# A nanobody against bacterial thioredoxin TrxA

Target, thioredoxin TrxA: MVDYWAEWCGPCKMIAPVLDEVARDYQGKLKVCKLNIDENQDTPPKYGVRGIPTLMLFKDGNVEATKVGALSKSQLAAFLDANI

Starting nanobody: QVQLQESGGGLVQAGGSLRLSCAVSGSVFYIIRMGWYRQAPGKQREFVASIKSDGSIKYRDSVKGRFTISRDNAKNTVYLQMNSLKPEDTAVYYCNALVRQPASTGEHDFYWGQGTQVTVSS

This is the structural model for those sequences.
């Protein structure tokens, strides 16, 4: 799963602790990666990212699911459980 | 509703210059970043240049020293001065804006223009 974020993005920073918890809880089932959209300006348009924060789930190199906006831990867990 | 309109594209000989403009209109709360991307036929859209509200500028390595991005804050307009143009610069050039919208669930959204064709003949 890729987290599209930037340093100036308040909601992106609000979900960061939630992502850290999820990375621990889903260890061995999910790899959580981050992409700073200020440092990587080619990738967001390539995958049709419309805004941040955005969480994008990849399976076998392909986009499986996308969620836009900040999520609670329970919302994120539900999203992952529906798509893993 | 935010709208972006590009202008200044056209046909030019190699070594020539063009200046692209992008005007932002509509209900804009705050523009964090504006920039230019380009897409040649059969290729993916690629980053060219950006300018943030704090004045930070980034360029794609292949255009660095030839292209200059600038912004007129009074007009909500961004410019791309393209000098020493090469045939490989031929593409549709798209304006991009990253806008803060504090009332929306995403808060920060990308907006795109319709594109302007730049053709550099050898």
């Amino acid at each position: 799963m890729v987290d599209y974020w930037a340093e100036w993005c308040g909601p992106c920073k609000m979900i960061a602790p939630v992502l850290d918890e999820v990375a621990r809880d889903y260890q061995g089932k999910l790899k959580v990666c981050k992409l700073n959209i200020d440092e990587n300006q080619d990738t967001p348009p390539k995958y049709g990212v419309r805004g941040i924060p955005t969480l994008m789930l990849f399976k076998d190199g392909n986009v499986e699911a996308t969620k836009v906006g900040a999520l609670s831990k329970s919302q994120l867990a539900a999203f992952l459980d529906a798509n893993i | 509703q935010v709208q972006l309109q590009e202008s200044g594209g056209g046909l030019v000989q190699a070594g020539g210059s063009l200046r692209l403009s992008c005007a932002v209109s509509g209900s804009v709360f705050y523009i964090i970043r504006m920039g230019w991307y380009r897409q040649a036929p059969g290729k993916q859209r690629e980053f060219v240049a950006s300018i943030k509200s704090d004045g930070s500028i980034k360029y794609r390595d292949s255009v660095k020293g030839r292209f200059t991005i600038s912004r007129d804050n009074a007009k909500n307009t961004v410019y791309l001065q393209m000098n020493s143009l090469k045939p490989e610069d031929t593409a549709v050039y798209y304006c991009n804006a990253l806008v803060r919208q504090p009332a929306s669930t995403g808060e920060h959204d990308f907006y795109w223009g319709q594109g302007t064709q730049v053709t550099v003949s050898s």

The site ran from the target's Trp8 loop, across the acidic Ile37–Gln41 loop and a short helix, to the Val49–Pro53 loop. The nanobody, numbered here sequentially along its chain, met it with all three CDRs and part of its framework. All structures and changes in binding below were computed, and none was measured.

## Step 1: Arg33Asn/Lys58Tyr

Judged against the starting design, the Arg33Asn/Lys58Tyr variant's predicted hold was far looser. In CDR1, Arg33 had hydrogen-bonded to the target's Ile37 backbone, salt-bridged Asp38 and packed against Gln41; the short, neutral asparagine kept no stable contact. In CDR2, Tyr58 gave up a salt bridge to the target's Glu39. Either loss could have mattered.

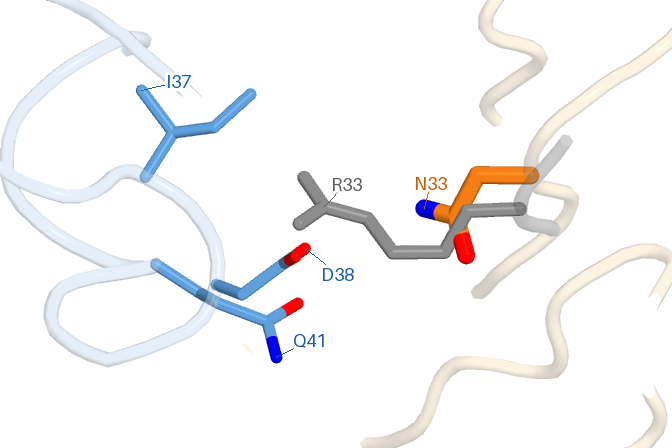
Arg33Asn beside target Ile37, Asp38 and Gln41, with the old side chain gray, the new one orange and target residues blue. Throughout, dashed lines are the polar contacts of just the one model drawn; the description keeps to bonds found in a majority of the models.

## Step 2: Arg33Leu

With Arg33Leu alone, the modelled hold was also much weaker, and no reliable pose emerged. Leucine has neither arginine's charge nor its hydrogen-bond donors, which the target's acidic loop probably required. The starting design stayed.

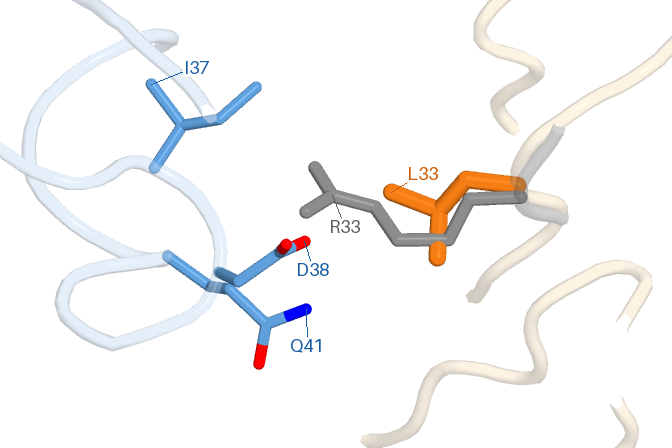
Arg33Leu with target Ile37, Asp38 and Gln41.

## Step 3: Ile32Lys/His108Phe

The model indicated that Ile32Lys/His108Phe strengthened the interface, making this the best design so far. Both new side chains lay against the target's Trp8, as their predecessors had. Phe108, in CDR3, lost contact with the target's Cys9 but kept the backbone hydrogen bond to Ile52. A less polar ring may have suited the tryptophan, though neither mutation was tested alone.

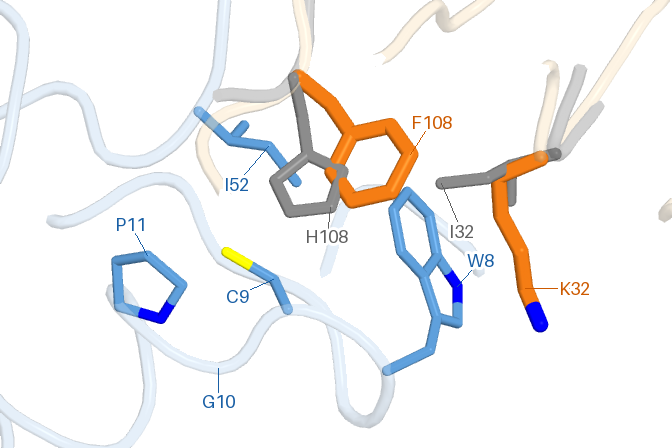
His108Phe and Ile32Lys around target Trp8, Cys9 and Ile52.

## Step 4: Lys52Val

The Lys52Val variant was predicted to bind about as well as the best design so far and was not kept. This CDR2 lysine had salt-bridged the target's Asp38, whereas valine only grazed Asp38 and Trp8. The bridge seemed dispensable, perhaps because the binder's Arg33 already paired with that carboxylate.

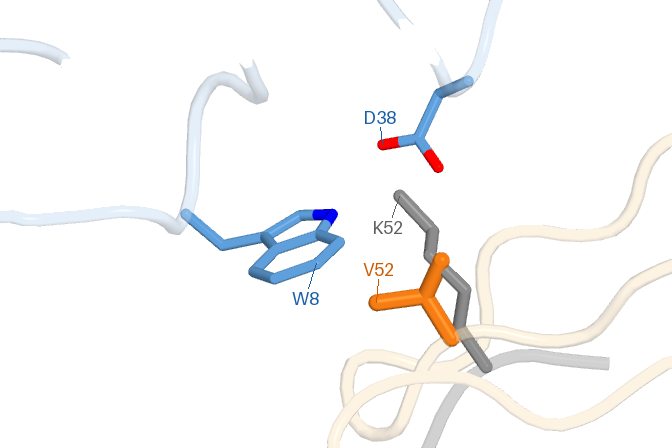
Lys52Val with target Trp8 and Asp38.

## Step 5: Asp109Phe

Against the best design so far, Asp109Phe had a firmer computed hold and was carried forward. Both residues at this CDR3 position only brushed the target's Arg50 and Gly51, with phenylalanine also approaching Val68. The binder's Arg33 gained a hydrogen bond to the target's Gln41. Shedding a charge at the interface edge may have helped, but these light contacts did not really explain the gain.

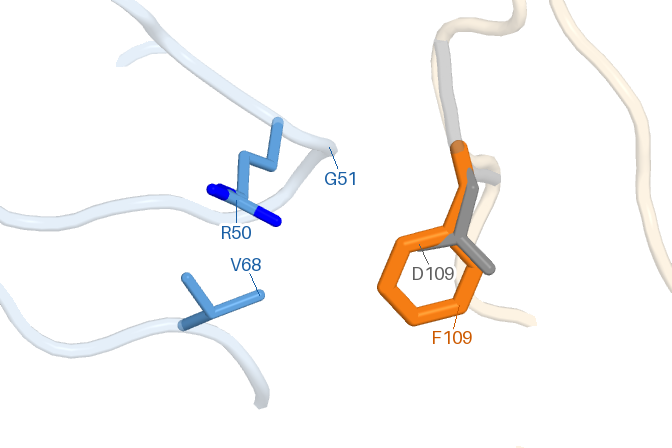
Asp109Phe near target Arg50, Gly51 and Val68.

## Step 6: Lys58His/Phe108Val

In the Lys58His/Phe108Val variant, the predicted hold was essentially unchanged, and neither mutation was retained. His58 made only glancing contact with the target's Asp38, where lysine had packed. Val108 rested on the target's Trp8 and Ile52 and preserved the backbone hydrogen bond, suggesting that a ring was optional there.

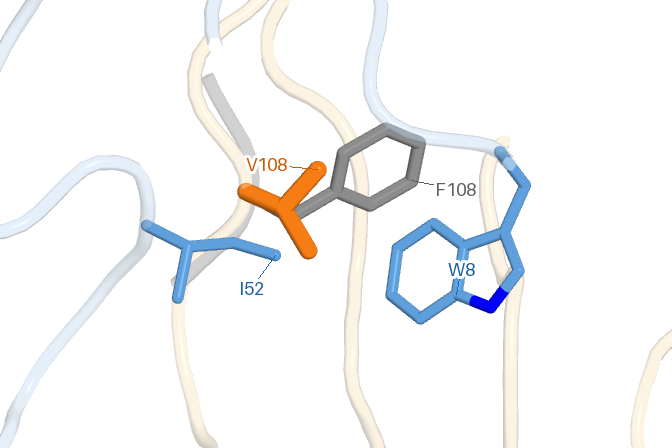
Phe108Val against target Trp8 and Ile52.

## Step 7: Lys32Met

According to the model, Lys32Met left the interface about as strong, so lysine stayed. Methionine covered the target's Trp8 just as lysine had, which implied that the contact relied on the nonpolar stretch of the side chain more than on its charge.

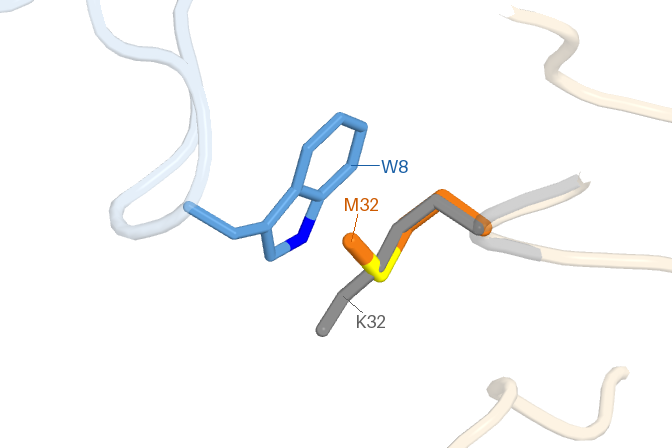
Lys32Met against target Trp8.

## Step 8: Ser104Asn/Thr105Pro

The Ser104Asn/Thr105Pro variant was a weaker predicted binder and was discarded. In CDR3, position 104 had no lasting target contact before or after, and 105 only skimmed the target's Pro11. Proline may have constrained the loop, and Arg33 lost its hydrogen bond to the target's Gln41, but the local contacts offered no explanation.

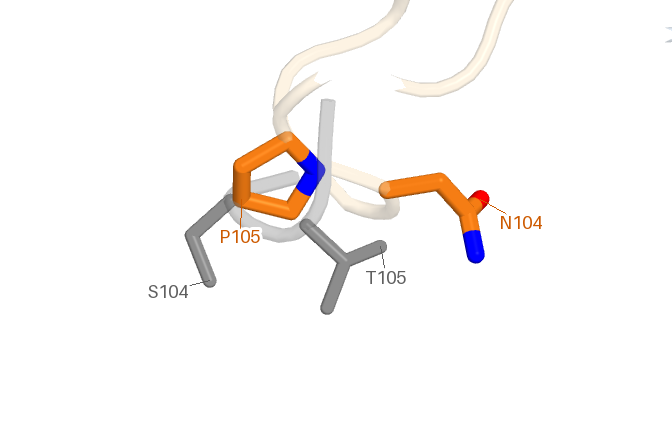
Thr105Pro and Ser104Asn, with no target residue close enough to draw.

## Step 9: Leu98Tyr/Phe110Tyr

Judged against the best design so far, Leu98Tyr/Phe110Tyr had a far looser modelled hold and was dropped. Tyr98 kept leucine's contacts with the target's Trp8 and Ile37 and added Ile52. Tyr110 held its backbone bond to the target's Arg50 but left Pro44, Val49 and Gly51, shifting toward Pro45. Crowding by Tyr98, or hydroxyls on a largely nonpolar surface, could have displaced it.

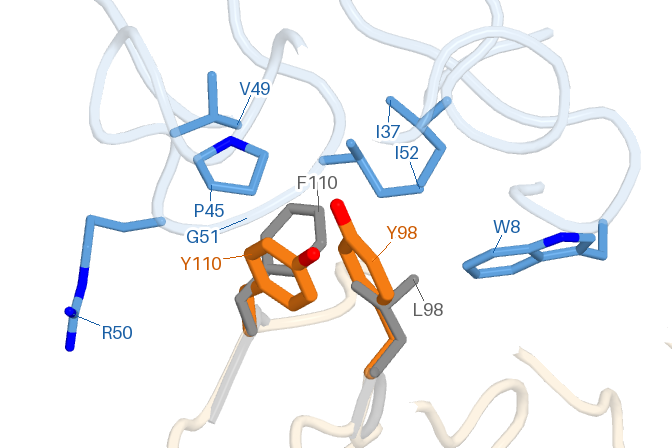
Phe110Tyr and Leu98Tyr among target Trp8, Ile37, Pro45 and Val49–Ile52.

## Step 10: Lys32Ala/Phe110Leu

With Lys32Ala/Phe110Leu, the computed hold was weaker, and the pair was set aside. Ala32 still touched the target's Trp8. Leu110 stayed bonded and packed to the target's Arg50 but no longer reached Pro44, Val49 or Gly51. That lost packing was a plausible cause, though the alanine may have contributed.

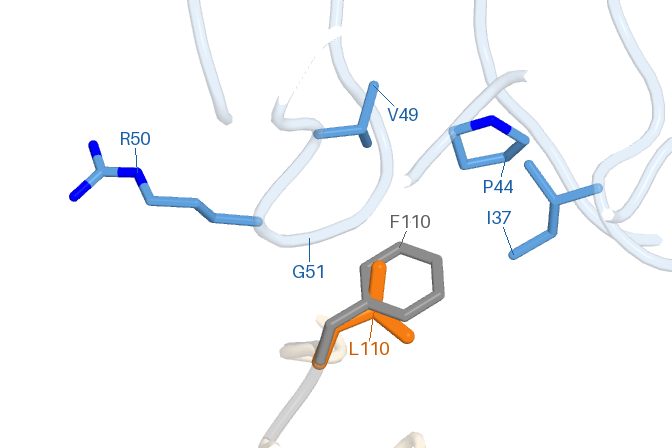
Phe110Leu with target Ile37, Pro44 and Val49–Gly51.

## Step 11: Glu107Gln

The model found that Glu107Gln left binding much the same, and it was not adopted. This CDR3 glutamate had packed against the target's Gly69, while glutamine lay loosely near that residue and its surroundings. The negative charge apparently contributed little.

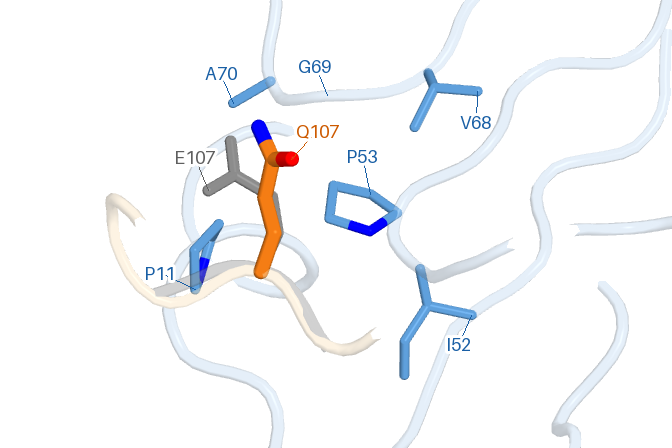
Glu107Gln near target Pro11, Ile52, Pro53 and Val68–Ala70.

## Step 12: Lys32Trp/Phe110Asp

The Lys32Trp/Phe110Asp variant was a much weaker predicted binder, could not be placed reliably and was dropped. Aspartate put a small, charged group where a ring had covered the target's Pro44 and Val49, probably a costly exchange. The bulk of Trp32 beside the target's Trp8 could also have interfered.

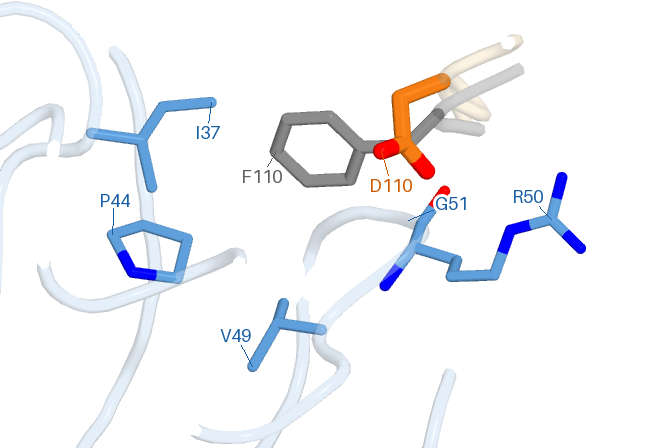
Phe110Asp with target Ile37, Pro44 and Val49–Gly51.

## Step 13: Arg33Gly/Thr105Val

Compared with the best design so far, Arg33Gly/Thr105Val had a looser predicted hold and was not kept. Glycine lost all of arginine's interactions with the target's Ile37, Asp38 and Gln41, and the binder's Tyr37 stopped packing against Gln41. Val105, like threonine, merely brushed the target's Pro11, making the missing arginine the likelier cause.

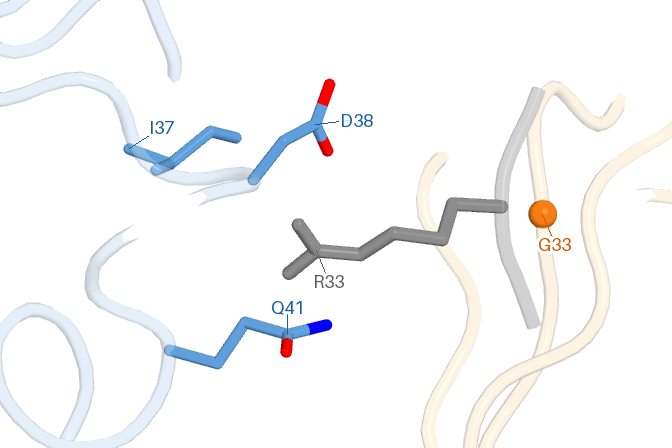
Arg33Gly with target Ile37, Asp38 and Gln41.

## Step 14: Lys52Leu/Lys58Tyr

In the Lys52Leu/Lys58Tyr variant, the modelled hold was about the same, so both lysines stayed. Leu52 gave up the salt bridge to the target's Asp38 and only grazed Trp8, while Tyr58 packed against Asp38 as lysine had. Tolerance of Tyr58 here pointed to Arg33Asn as the main problem in step 1.

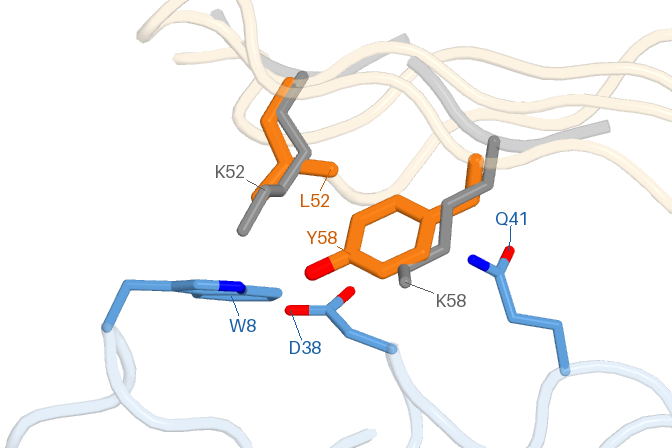
Lys58Tyr and Lys52Leu near target Trp8, Asp38 and Gln41.

## Step 15: Phe108Tyr/Phe110Trp

By the model's account, Phe108Tyr/Phe110Trp left the interface no stronger or weaker, and it was not taken forward. Tyr108 added packing against the target's Cys9 and Ile52. Trp110 kept all of phenylalanine's contacts and extended to the target's Ile37 and Ile52. Larger rings evidently fitted, but more contact brought no clear benefit.

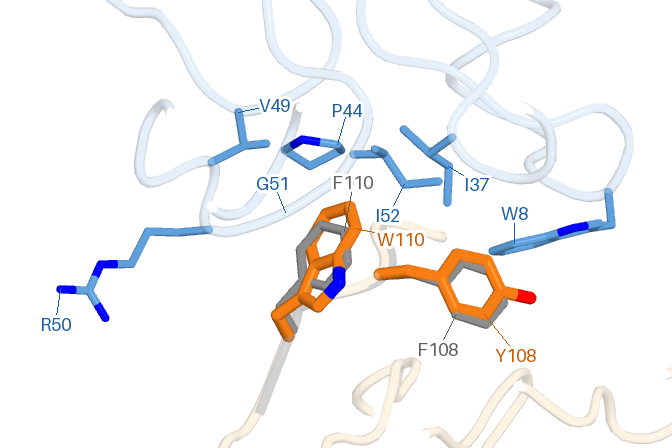
Phe110Trp and Phe108Tyr among target Trp8, Ile37, Pro44 and Val49–Ile52.

## Step 16: Phe108Asn/Phe109Trp

The Phe108Asn/Phe109Trp variant was expected to bind more weakly and was discarded. Asn108 kept the backbone bond to the target's Ile52 but set a polar amide against Trp8 and Ile52. Trp109 packed against the target's Arg50, while the binder's Phe110 lost Pro44. Either the added polarity or the disturbed packing could have been responsible.

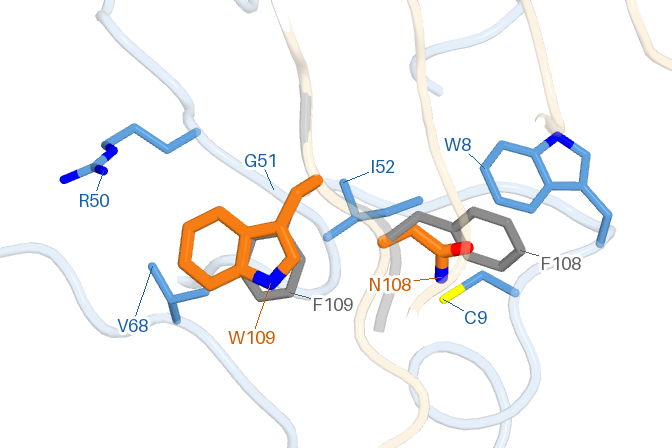
Phe108Asn and Phe109Trp near target Trp8, Arg50, Gly51, Ile52 and Val68.

## Step 17: Lys52Leu/Val99Ile

Judged against the best design so far, Lys52Leu/Val99Ile had a firmer predicted hold and took its place. Leu52 traded the salt bridge with the target's Asp38 for packing against Trp8, and the binder's Lys58 regained its bridge to Glu39. Ile99, like valine, made no steady target contact. Leu52 had brought no gain alongside Tyr58, so it may have needed Lys58 or an indirect effect of Ile99 on CDR3.

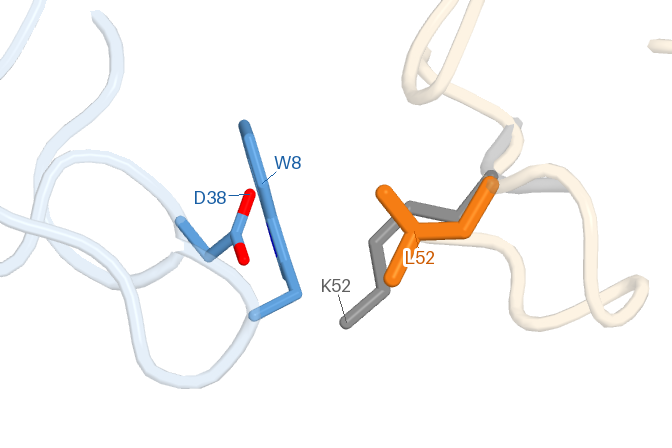
Lys52Leu with target Trp8 and Asp38.

## Step 18: Leu52Asn/Gly106Leu

With Leu52Asn/Gly106Leu, the computed hold was weaker, and neither mutation was kept. Asn52 largely withdrew from the target's Trp8. Leu106 gained packing against the target's Pro11, but the binder's Leu98 lost Ile37 and its Gln44 lost Lys46. Replacing a flexible glycine may have shifted CDR3, though that could not be separated from losing Leu52.

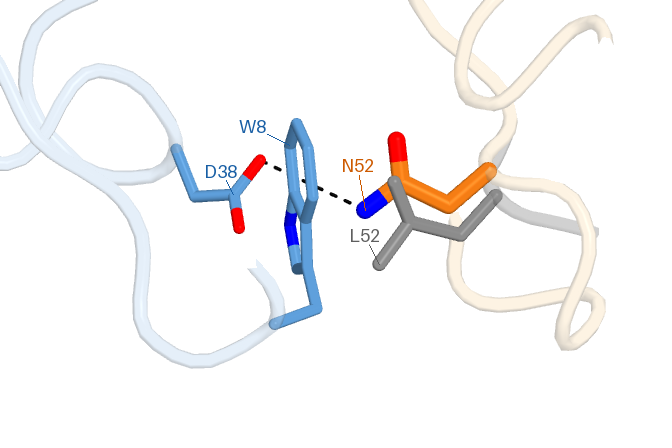
Leu52Asn with target Trp8 and Asp38.

## The final design

The best design overall came from step 17 and carried Ile32Lys/Lys52Leu/Val99Ile/His108Phe/Asp109Phe. It was predicted to bind far better than the start, with a confidently modelled interface.

Final nanobody: QVQLQESGGGLVQAGGSLRLSCAVSGSVFYIKRMGWYRQAPGKQREFVASILSDGSIKYRDSVKGRFTISRDNAKNTVYLQMNSLKPEDTAVYYCNALIRQPASTGEFFFYWGQGTQVTVSS

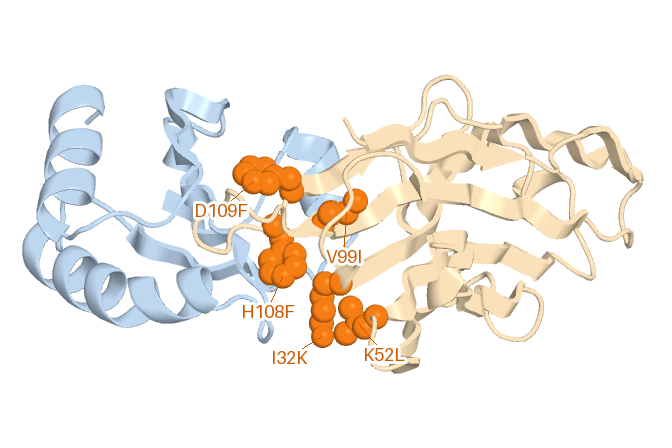
The final complex, with the target pale blue, the binder pale orange and side chains that differ from the start as orange spheres.

## What this target wants

The predictions favored arginine at binder position 33, facing the target's Ile37 backbone, Asp38 and Gln41, and phenylalanine or tryptophan at 110, covering the target's Pro44 and Val49–Gly51. Backbone hydrogen bonds from binder 108 and 110 to the target's Ile52 and Arg50 held CDR3 alongside that loop.

Around the target's Trp8, they favored nonpolar packing: lysine or methionine at binder position 32, leucine at 98, phenylalanine, tyrosine or valine at 108, and leucine at 52 in the company of Lys58 and Ile99. Phenylalanine outdid aspartate at 109, while the charges at 52, 58 and 107 appeared expendable. The binder's Tyr37, Phe47, Ser50, Arg60 and Trp112 engaged the target's Gln41, Asp42 and Pro45 but were never varied.

The predictions argued most clearly against replacing Arg33. They also disfavored small or charged side chains at 110, tyrosines at both 98 and 110, asparagine at 52 or 108, and Pro105 or Leu106 in CDR3, although each of those verdicts rested on paired mutations.